# Substitutions in a minibinder against a BrnT family toxin

The site on this BrnT family toxin posed a mixed chemical problem. A binder had to satisfy the backbone hydrogen-bonding groups along the edge of a β-strand, while accommodating a neighbouring surface where aromatic and aliphatic side chains lay close to acidic ones.

Target sequence: MIENGYIDFEWDECKAAINAEKHGVSFEAAADAFSDPYARVVPNGKHSDYEERFFLIGMDLESRVLTVCHCERRGGSTIRIISARKSTRTEEREYWRYRNE

Starting binder, 93 residues: GTKRMLALLMKFTAPDKNDPSKMIEVDIIVFSPADPGLSADEQIKIMIDHGEKLLKEHLDPDSPAFKEAFKVLKEALKSMKSKLEEYNAELKQ

In silico complex, binder last:
Amino acid sequence: MIENGYIDFEWDECKAAINAEKHGVSFEAAADAFSDPYARVVPNGKHSDYEERFFLIGMDLESRVLTVCHCERRGGSTIRIISARKSTRTEEREYWRYRNE
Amino acid sequence: GTKRMLALLMKFTAPDKNDPSKMIEVDIIVFSPADPGLSADEQIKIMIDHGEKLLKEHLDPDSPAFKEAFKVLKEALKSMKSKLEEYNAELKQ
């Protein structure tokens, strides 16, 4: 059985450029991480806005484990990428623990 | 400004190209090109070509698994035409 579907991504271009300069991670790579079948999504408990944010912890196509901050838009049909970075050592260990269960 | 991208995801299990006795999980993602000068038909052709290359990284192109996956890929991308046209109209504003 072949499952298929689409993802509608959006992001601010200026924030993407700042993120790439600061963290060395493009938002295109962050979007790639959403295709990782072992990616996990957890709530971001620390935020000051009224829009719920999440962390995705997933592997990009270059085999980096990334932590991607995102939210949902358009009633949940769109993923807005807010920031992306390489996962910390602790986050990577949790990713591999989950993947190897 | 805000950038938008559509991506096709495909997920399936198929025999490993390098060891057909073993099954692998195949996940691919194909992004729409960001070039505002492209029509939806041109974007679809580019996405089909990229998807084919990704499938060849995992599957023998002469195999039934490849032929089925490539057929599904082409059908899914062609069905995205109206959505791509909507996004292209938004980019021209």
């Amino acid at each position: 059985m072949i499952e298929n579907g689409y993802i509608d991504f959006e992001w601010d271009e200026c924030k993407a450029a700042i993120n790439a300069e600061k963290h060395g991670v493009s938002f295109e790579a962050a979007a790639d991480a959403f295709s990782d079948p072992y990616a996990r999504v957890v709530p971001n408990g620390k935020h000051s806005d009224y829009e719920e944010r999440f962390f995705l912890i997933g592997m990009d196509l270059e085999s980096r484990v990334l932590t991607v901050c995102h939210c949902e838009r358009r009633g949940g049909s769109t993923i807005r990428i807010i920031s992306a970075r390489k996962s910390t050592r602790t986050e990577e260990r949790e990713y591999w623990r989950y993947r190897n269960e | 400004g805000t950038k938008r991208m559509l991506a096709l995801l495909m997920k399936f299990t198929a025999p490993d190209k390098n060891d057909p006795s073993k099954m692998i999980e195949v996940d691919i993602i194909v992004f729409s090109p960001a070039d505002p000068g492209l029509s939806a038909d041109e974007q679809i052709k580019i996405m089909i070509d990229h998807g084919e290359k990704l499938l060849k990284e995992h599957l023998d192109p002469d195999s039934p698994a490849f032929k089925e996956a490539f057929k599904v890929l082409k059908e899914a991308l062609k069905s995205m035409k109206s959505k791509l046209e909507e996004y292209n109209a938004e980019l021209k504003q």

All structures and binding outcomes described here were predicted by a model, not measured.

At the start, the binder's first strand paired with the target's backbone from Glu3 to Trp11. Its second strand lay against target Phe9 and the helix carrying Ala31, Asp32 and Ser35, while its second helix reached target Ile2, Tyr6 and Asp8. Each variant was compared with the current lead, initially this design.

## 1. T2V

T2V, at the beginning of the binder's first strand, was predicted to weaken binding. Thr2 had only grazed target Glu10, Trp11, Glu13 and Arg80. Valine replaced its hydroxyl with a methyl group, perhaps a poor match for these largely polar neighbours, but the variant could not be placed reliably on the target, so the cause remained uncertain.

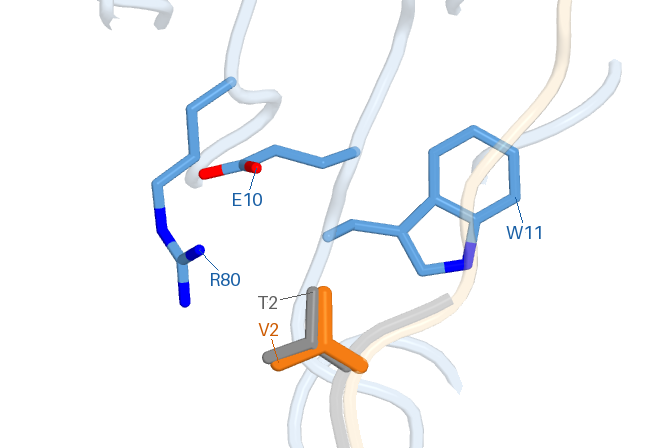
T2V beside target Glu10, Trp11 and Arg80, with the old side chain in gray, the new one in orange and target residues in blue. Here and below, any dashes link polar atoms that lie close in one sampled model; the text counts only contacts that most of the models share.

## 2. A69I

In the second helix, A69I left predicted binding essentially unchanged. Isoleucine rested against target Ile2, which alanine had scarcely reached. Binder Met10 also gained contact with target Ile2 and Asn4, and binder Thr13 formed a backbone hydrogen bond with target Met1. These additions brought no clear advantage, and the starting design stayed.

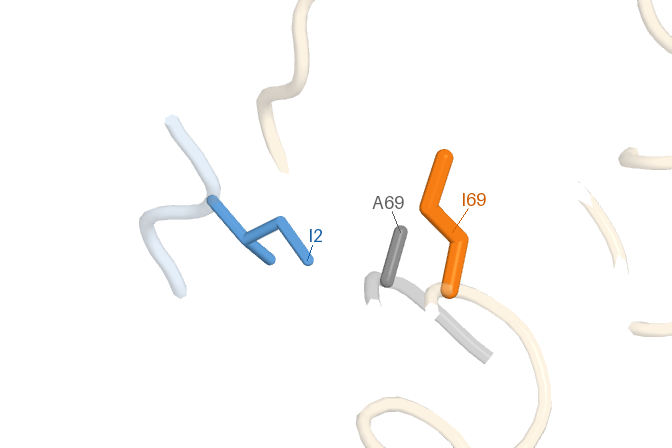
A69I next to target Ile2.

## 3. F31P

F31P, in the second strand, was predicted to strengthen binding greatly. Phenylalanine had contacted target Phe9, Ala31 and Asp32, whereas proline kept only Phe9. Nearby, however, binder Met5 gained packing against target Phe9 and Glu28, and binder Ile29 reached target Ile7. Binder Arg4 lost its contact with target Glu10, along with a potentially repulsive approach to target Arg74.

Removing the bulky ring may have let the surrounding sheet settle more closely onto the target. This variant became the current lead.

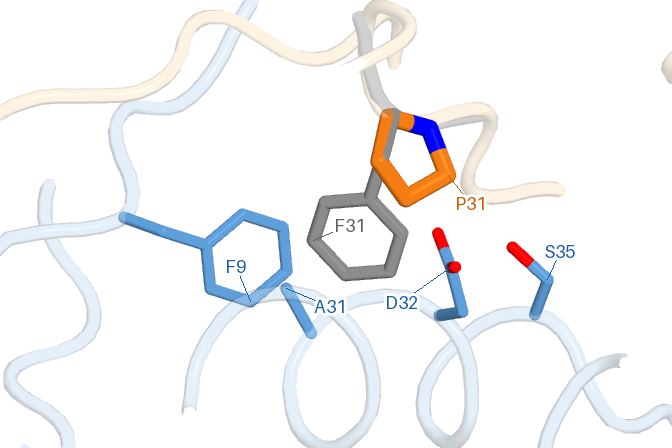
F31P with target Phe9, Ala31, Asp32 and Ser35, the old binder superimposed on the new pose.

## 4. L54V

Predicted binding held steady with L54V in the first helix. Leucine had lain against target Ser35 and Pro37, while the shorter valine merely brushed Ser35. New contacts from binder Pro31 to target Ala31 and from binder His58 to target Pro37 may have compensated. The current lead kept Leu54.

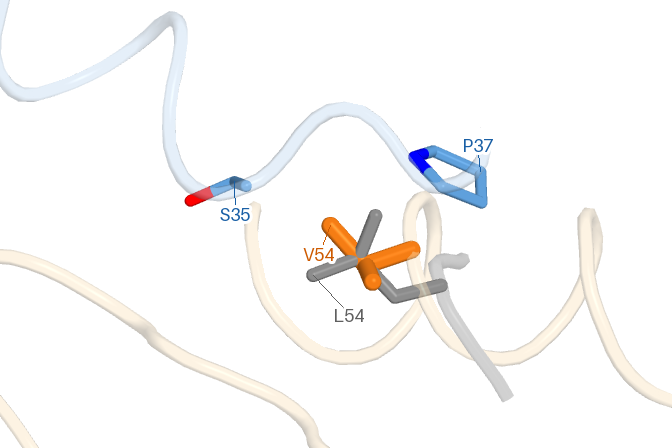
L54V near target Ser35 and Pro37.

## 5. A69W

The second-helix substitution A69W weakened predicted binding. Alanine had lightly touched target Ile2, but tryptophan found no lasting partner. Binder Leu9 and Phe12 lost their packing against target Ile7 and Ile2, respectively, and binder Lys11 lost its backbone hydrogen bond to target Glu3. Since isoleucine had been tolerated, the larger indole probably exceeded the available room and disturbed the first strand.

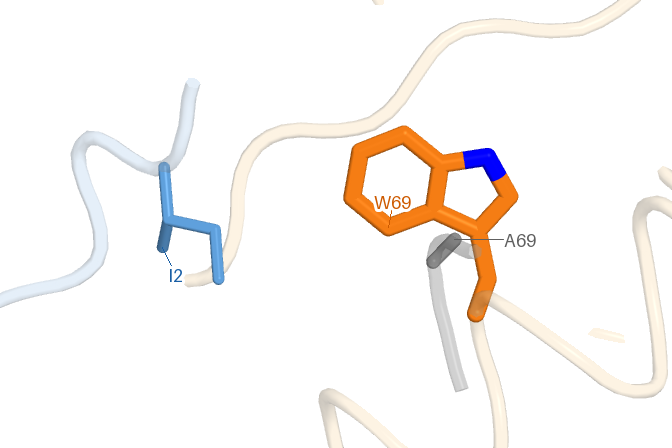
A69W shown with target Ile2.

## 6. E68H

E68H, also in the second helix, made no appreciable difference to modelled binding. Histidine met target Ile2 more fully than glutamate had, and binder Met10 reached the same residue. As with A69I, extra packing there offered little, and the substitution was not kept.

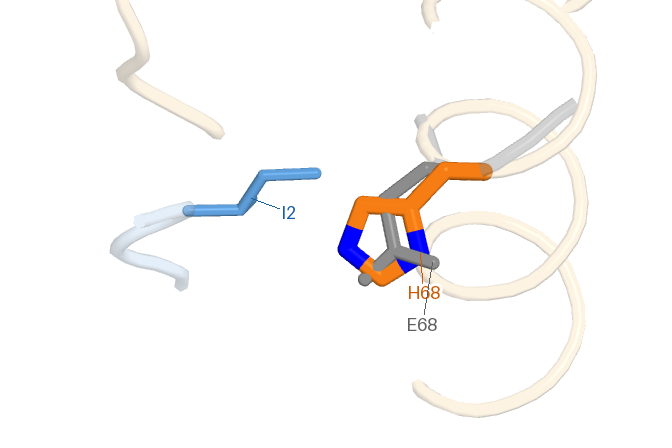
E68H beside target Ile2.

## 7. I29T

I29T, in the second strand, was predicted to weaken binding sharply. Threonine preserved the backbone's hydrogen bond to target Ser35 but lost isoleucine's packing against target Ile7 and Phe9. Both side chains were β-branched, which pointed to the loss of nonpolar surface as the likely cost. A new contact between binder His58 and target Pro37 did not make up for it.

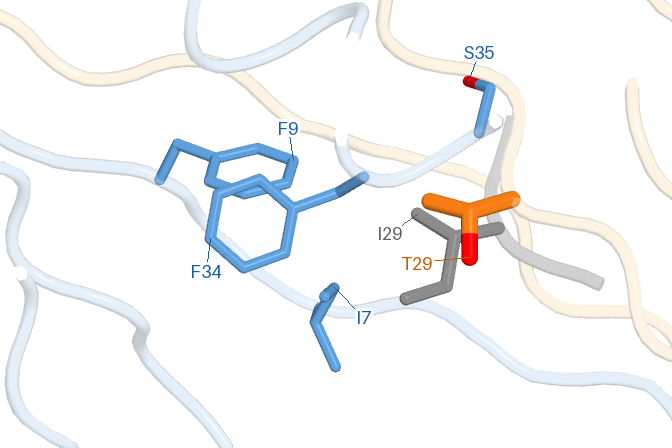
I29T among target Ile7, Phe9, Phe34 and Ser35.

## 8. L9R

With L9R in the first strand, binding was predicted to strengthen. Like leucine, arginine paired its backbone with target Gly5 and leaned on target Ile7, plausibly through its methylene groups. Elsewhere, binder Arg4 lost its salt bridge to target Asp8, and binder Met5 lost contact with target Glu28.

These contacts did not explain the gain, although positive charge may have suited this acidic site. Arg9 joined Pro31 in the current lead.

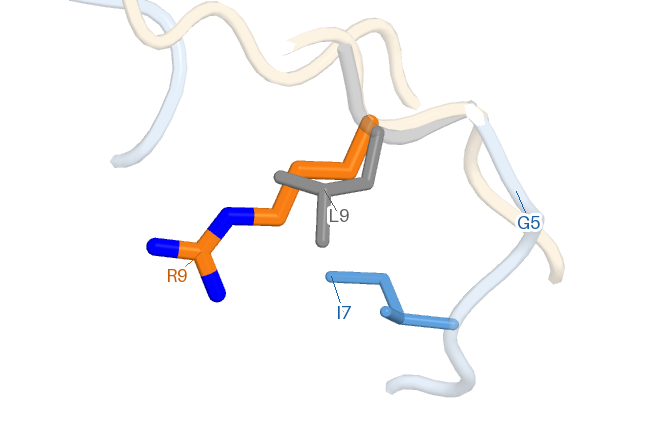
L9R alongside target Gly5 and Ile7.

## 9. A34R

The loop substitution A34R was neutral for predicted binding. Alanine had contacted target Glu28, and arginine added a salt bridge to it and packing against target Trp11. Meanwhile, binder Lys3 switched its salt bridge from target Glu28 to Glu13, and binder Ile29 lost its hydrogen bond to target Ser35. Interactions seemed to have been traded, and Ala34 stayed.

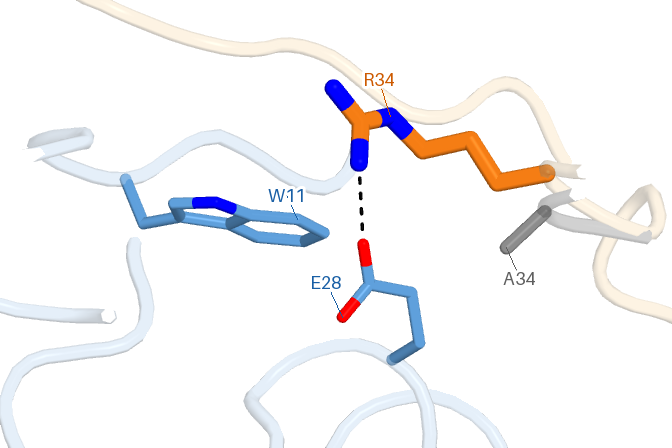
A34R with target Trp11 and Glu28.

## 10. L54F

L54F, in the first helix, was predicted to weaken binding. Phenylalanine retained leucine's contact with target Ser35 but lost Pro37, although binder Arg4 regained its salt bridge to target Asp8. The rigid ring may have fitted poorly where aliphatic leucine and valine had both been accommodated.

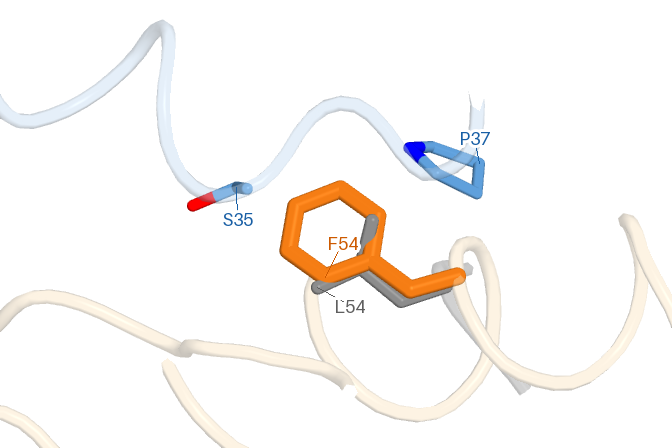
L54F near target Ser35 and Pro37.

## 11. P33K

Modelled binding was much the same after P33K, in the loop following the second strand. Neither proline nor lysine engaged the target consistently, so the added charge had no steady partner. Binder Ala34 lost its packing against target Glu28 at no evident cost, and the current lead was unchanged.

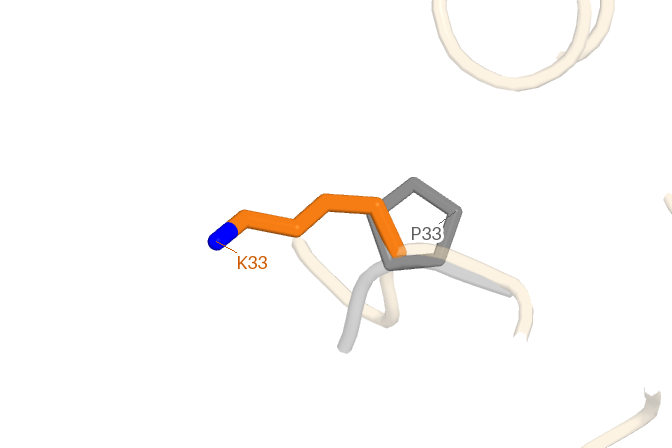
P33K, with no target residue near enough to be drawn.

## 12. M5R

M5R, in the first strand, strengthened predicted binding. Methionine had packed against target Phe9, Trp11 and Ala31. Arginine kept the Trp11 contact and the backbone pairing with Phe9, while forming salt bridges with target Glu28 and Asp32 and a hydrogen bond to the Glu28 backbone. Its nonpolar stem and charged tip apparently suited this boundary between aromatic and acidic residues.

Elsewhere, binder Arg4 recovered its salt bridge to target Asp8, binder Pro31 met target Ser35, and binder Glu57 hydrogen-bonded to target Tyr38, while binder Ile29 lost its bond to Ser35. Arg5 was carried forward with Arg9 and Pro31.

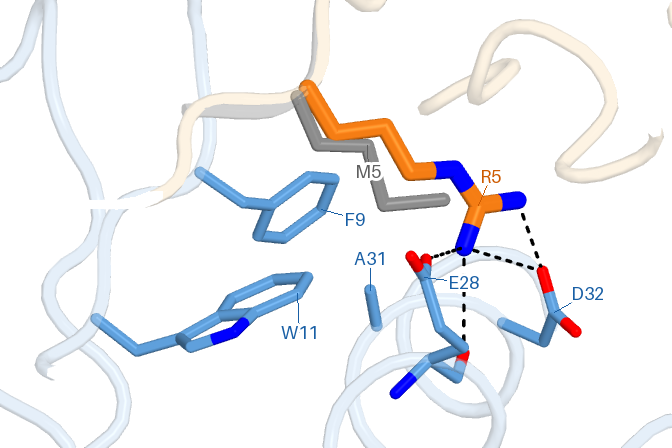
M5R among target Phe9, Trp11, Glu28, Ala31 and Asp32.

## 13. A7I

In the middle of the first strand, A7I was predicted to weaken binding. Alanine had paired with the backbone of target Ile7 and nestled against target Ile7 and Phe9. The new isoleucine instead paired with target Gly5 and contacted target Gly5, Tyr6 and Ile7.

The binder had shifted: its Gly1 changed backbone partner from target Glu13 to Trp11, and its Lys3 from target Trp11 to Phe9. This slip in register, the alignment of the paired strands, suggested that isoleucine did not fit alanine's space.

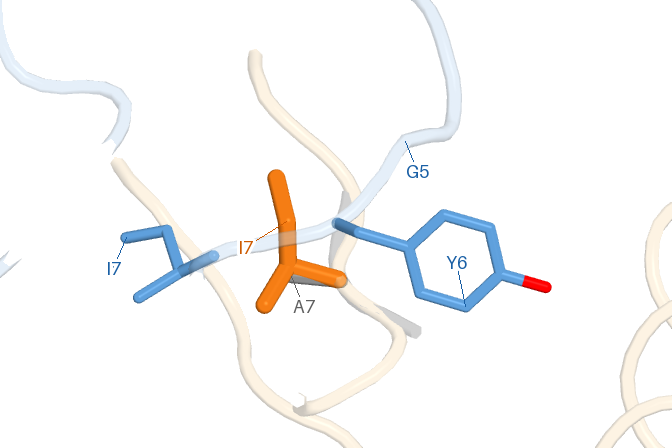
A7I with target Gly5, Tyr6 and Ile7, the old binder superimposed on the new pose.

## 14. K11E

K11E, further along the first strand, had little effect on predicted binding. The backbone hydrogen bond to target Glu3 survived, although the substitution placed like charges close together and binder Met10 lost contact with target Asn4. This position seemed to contribute mainly through its backbone. Lys11 was retained.

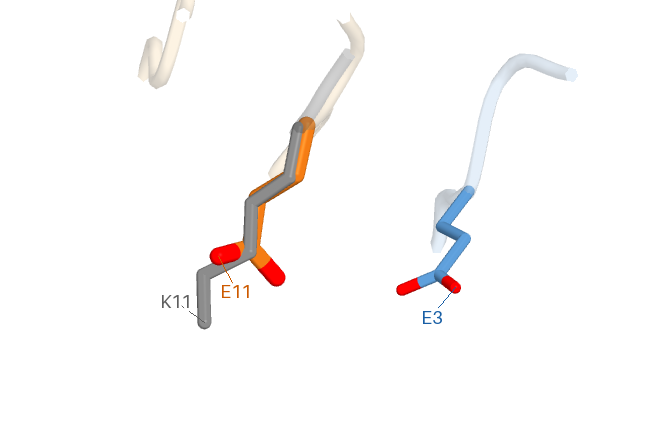
K11E next to target Glu3.

## 15. R4K

The first-strand substitution R4K left computed binding about level. Arginine's salt bridge to target Asp8 disappeared, and lysine only skimmed target Phe9 and Glu10. That bridge, also lost with L9R, therefore appeared dispensable. The current lead kept Arg4.

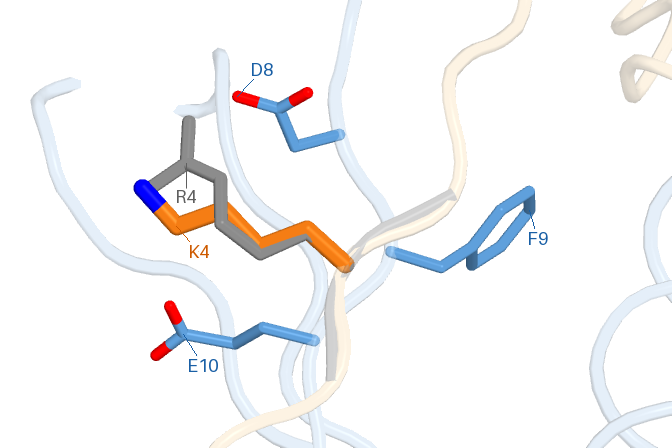
R4K beside target Asp8, Phe9 and Glu10.

## 16. A7P

Binding was predicted to weaken greatly with A7P in the first strand. Proline retained alanine's packing against target Ile7 and Phe9 and a backbone hydrogen bond to Ile7. Further away, binder Gly1 and Lys3 lost their backbone bonds to target Glu13 and Trp11, and Lys3 no longer rested on Trp11. Proline's constrained backbone and missing amide hydrogen probably distorted the pairing strand.

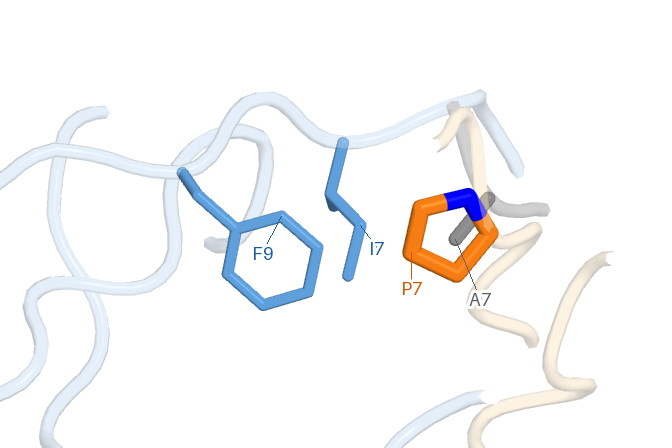
A7P with target Ile7 and Phe9, the old binder superimposed on the new pose.

## 17. A34R

A34R, now made in the loop of a binder carrying Arg5, again produced no clear change in predicted binding. Where alanine had just brushed target Glu28, arginine packed against it and formed a salt bridge with target Asp32. Binder Arg5 already engaged both carboxylates, perhaps leaving little to gain, and the substitution was not adopted.

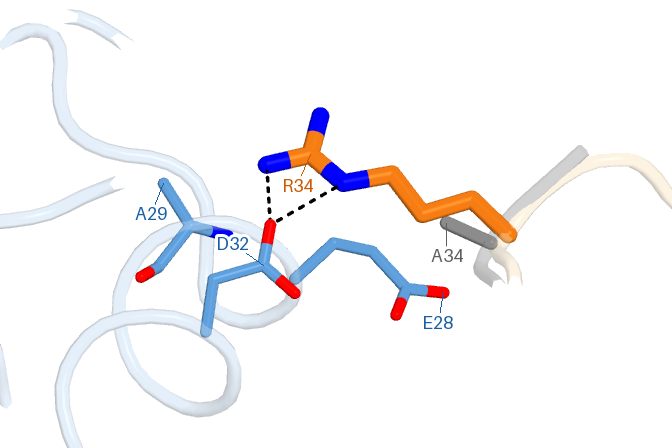
A34R near target Glu28, Ala29 and Asp32.

## 18. A7Y

A7Y, in the first strand, was predicted to weaken binding severely. Tyrosine kept the backbone pairing with target Ile7 and the contact with Phe9, but packed against target Ala31 in place of Ile7. Binder Arg5 lost its salt bridge to target Glu28, and binder Ile29 and Met10 lost contact with target Phe9 and Asn4, respectively.

Gains between binder Arg4 and target Glu10, and between the binder's Ile29 backbone and target Ser35, did not compensate. The ring likely crowded its neighbours at the centre of the interface.

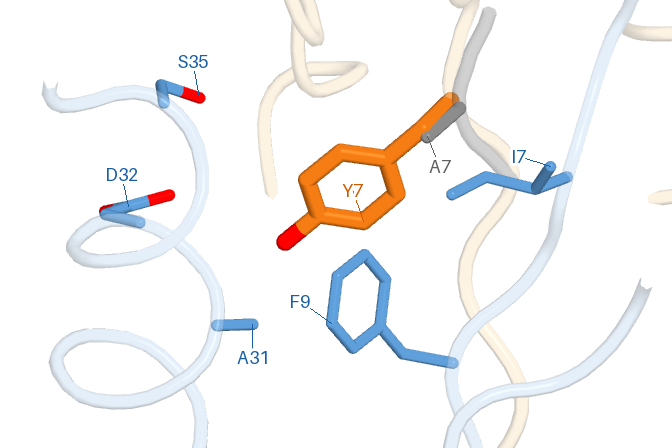
A7Y among target Ile7, Phe9, Ala31, Asp32 and Ser35.

## The final design and what the target favored

The best design combined F31P, L9R and M5R. It was predicted to bind far more strongly than the start, with a confidently modelled interface.

Final sequence: GTKRRLALRMKFTAPDKNDPSKMIEVDIIVPSPADPGLSADEQIKIMIDHGEKLLKEHLDPDSPAFKEAFKVLKEALKSMKSKLEEYNAELKQ

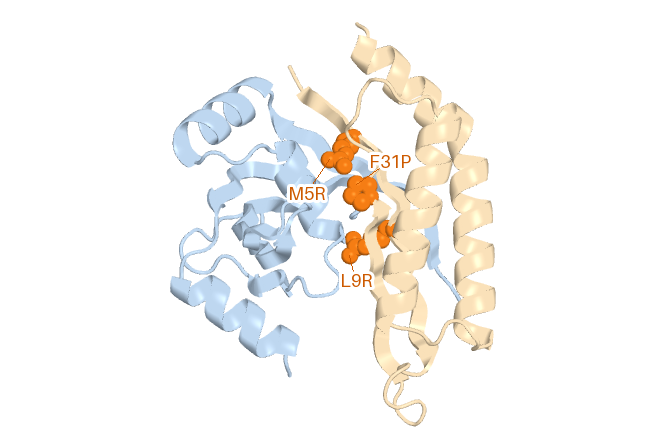
The whole final complex, with the target in pale blue, the binder in pale orange and side chains that differ from the start as orange spheres.

The predictions favored an uninterrupted pairing of backbones, joining binder positions 1, 3, 5, 7, 9 and 11 to target Glu13, Trp11, Phe9, Ile7, Gly5 and Glu3. Around target Ile7 and Phe9, they preferred a close nonpolar fit from the binder: small alanine at 7, hydrophobic isoleucine at 29 and compact proline at 31. Arginine was favored at binder position 5, where it reached target Glu28 and Asp32, and at 9, for less clear reasons. An aliphatic side chain suited position 54.

The predictions disfavored bulk or proline at binder position 7, polar threonine at 29, valine at 2, and the aromatic rings tried at 31, 54 and 69. Extra packing against target Ile2 and extra salt bridges from the binder's loop added little predicted strength compared with a well-fitted centre.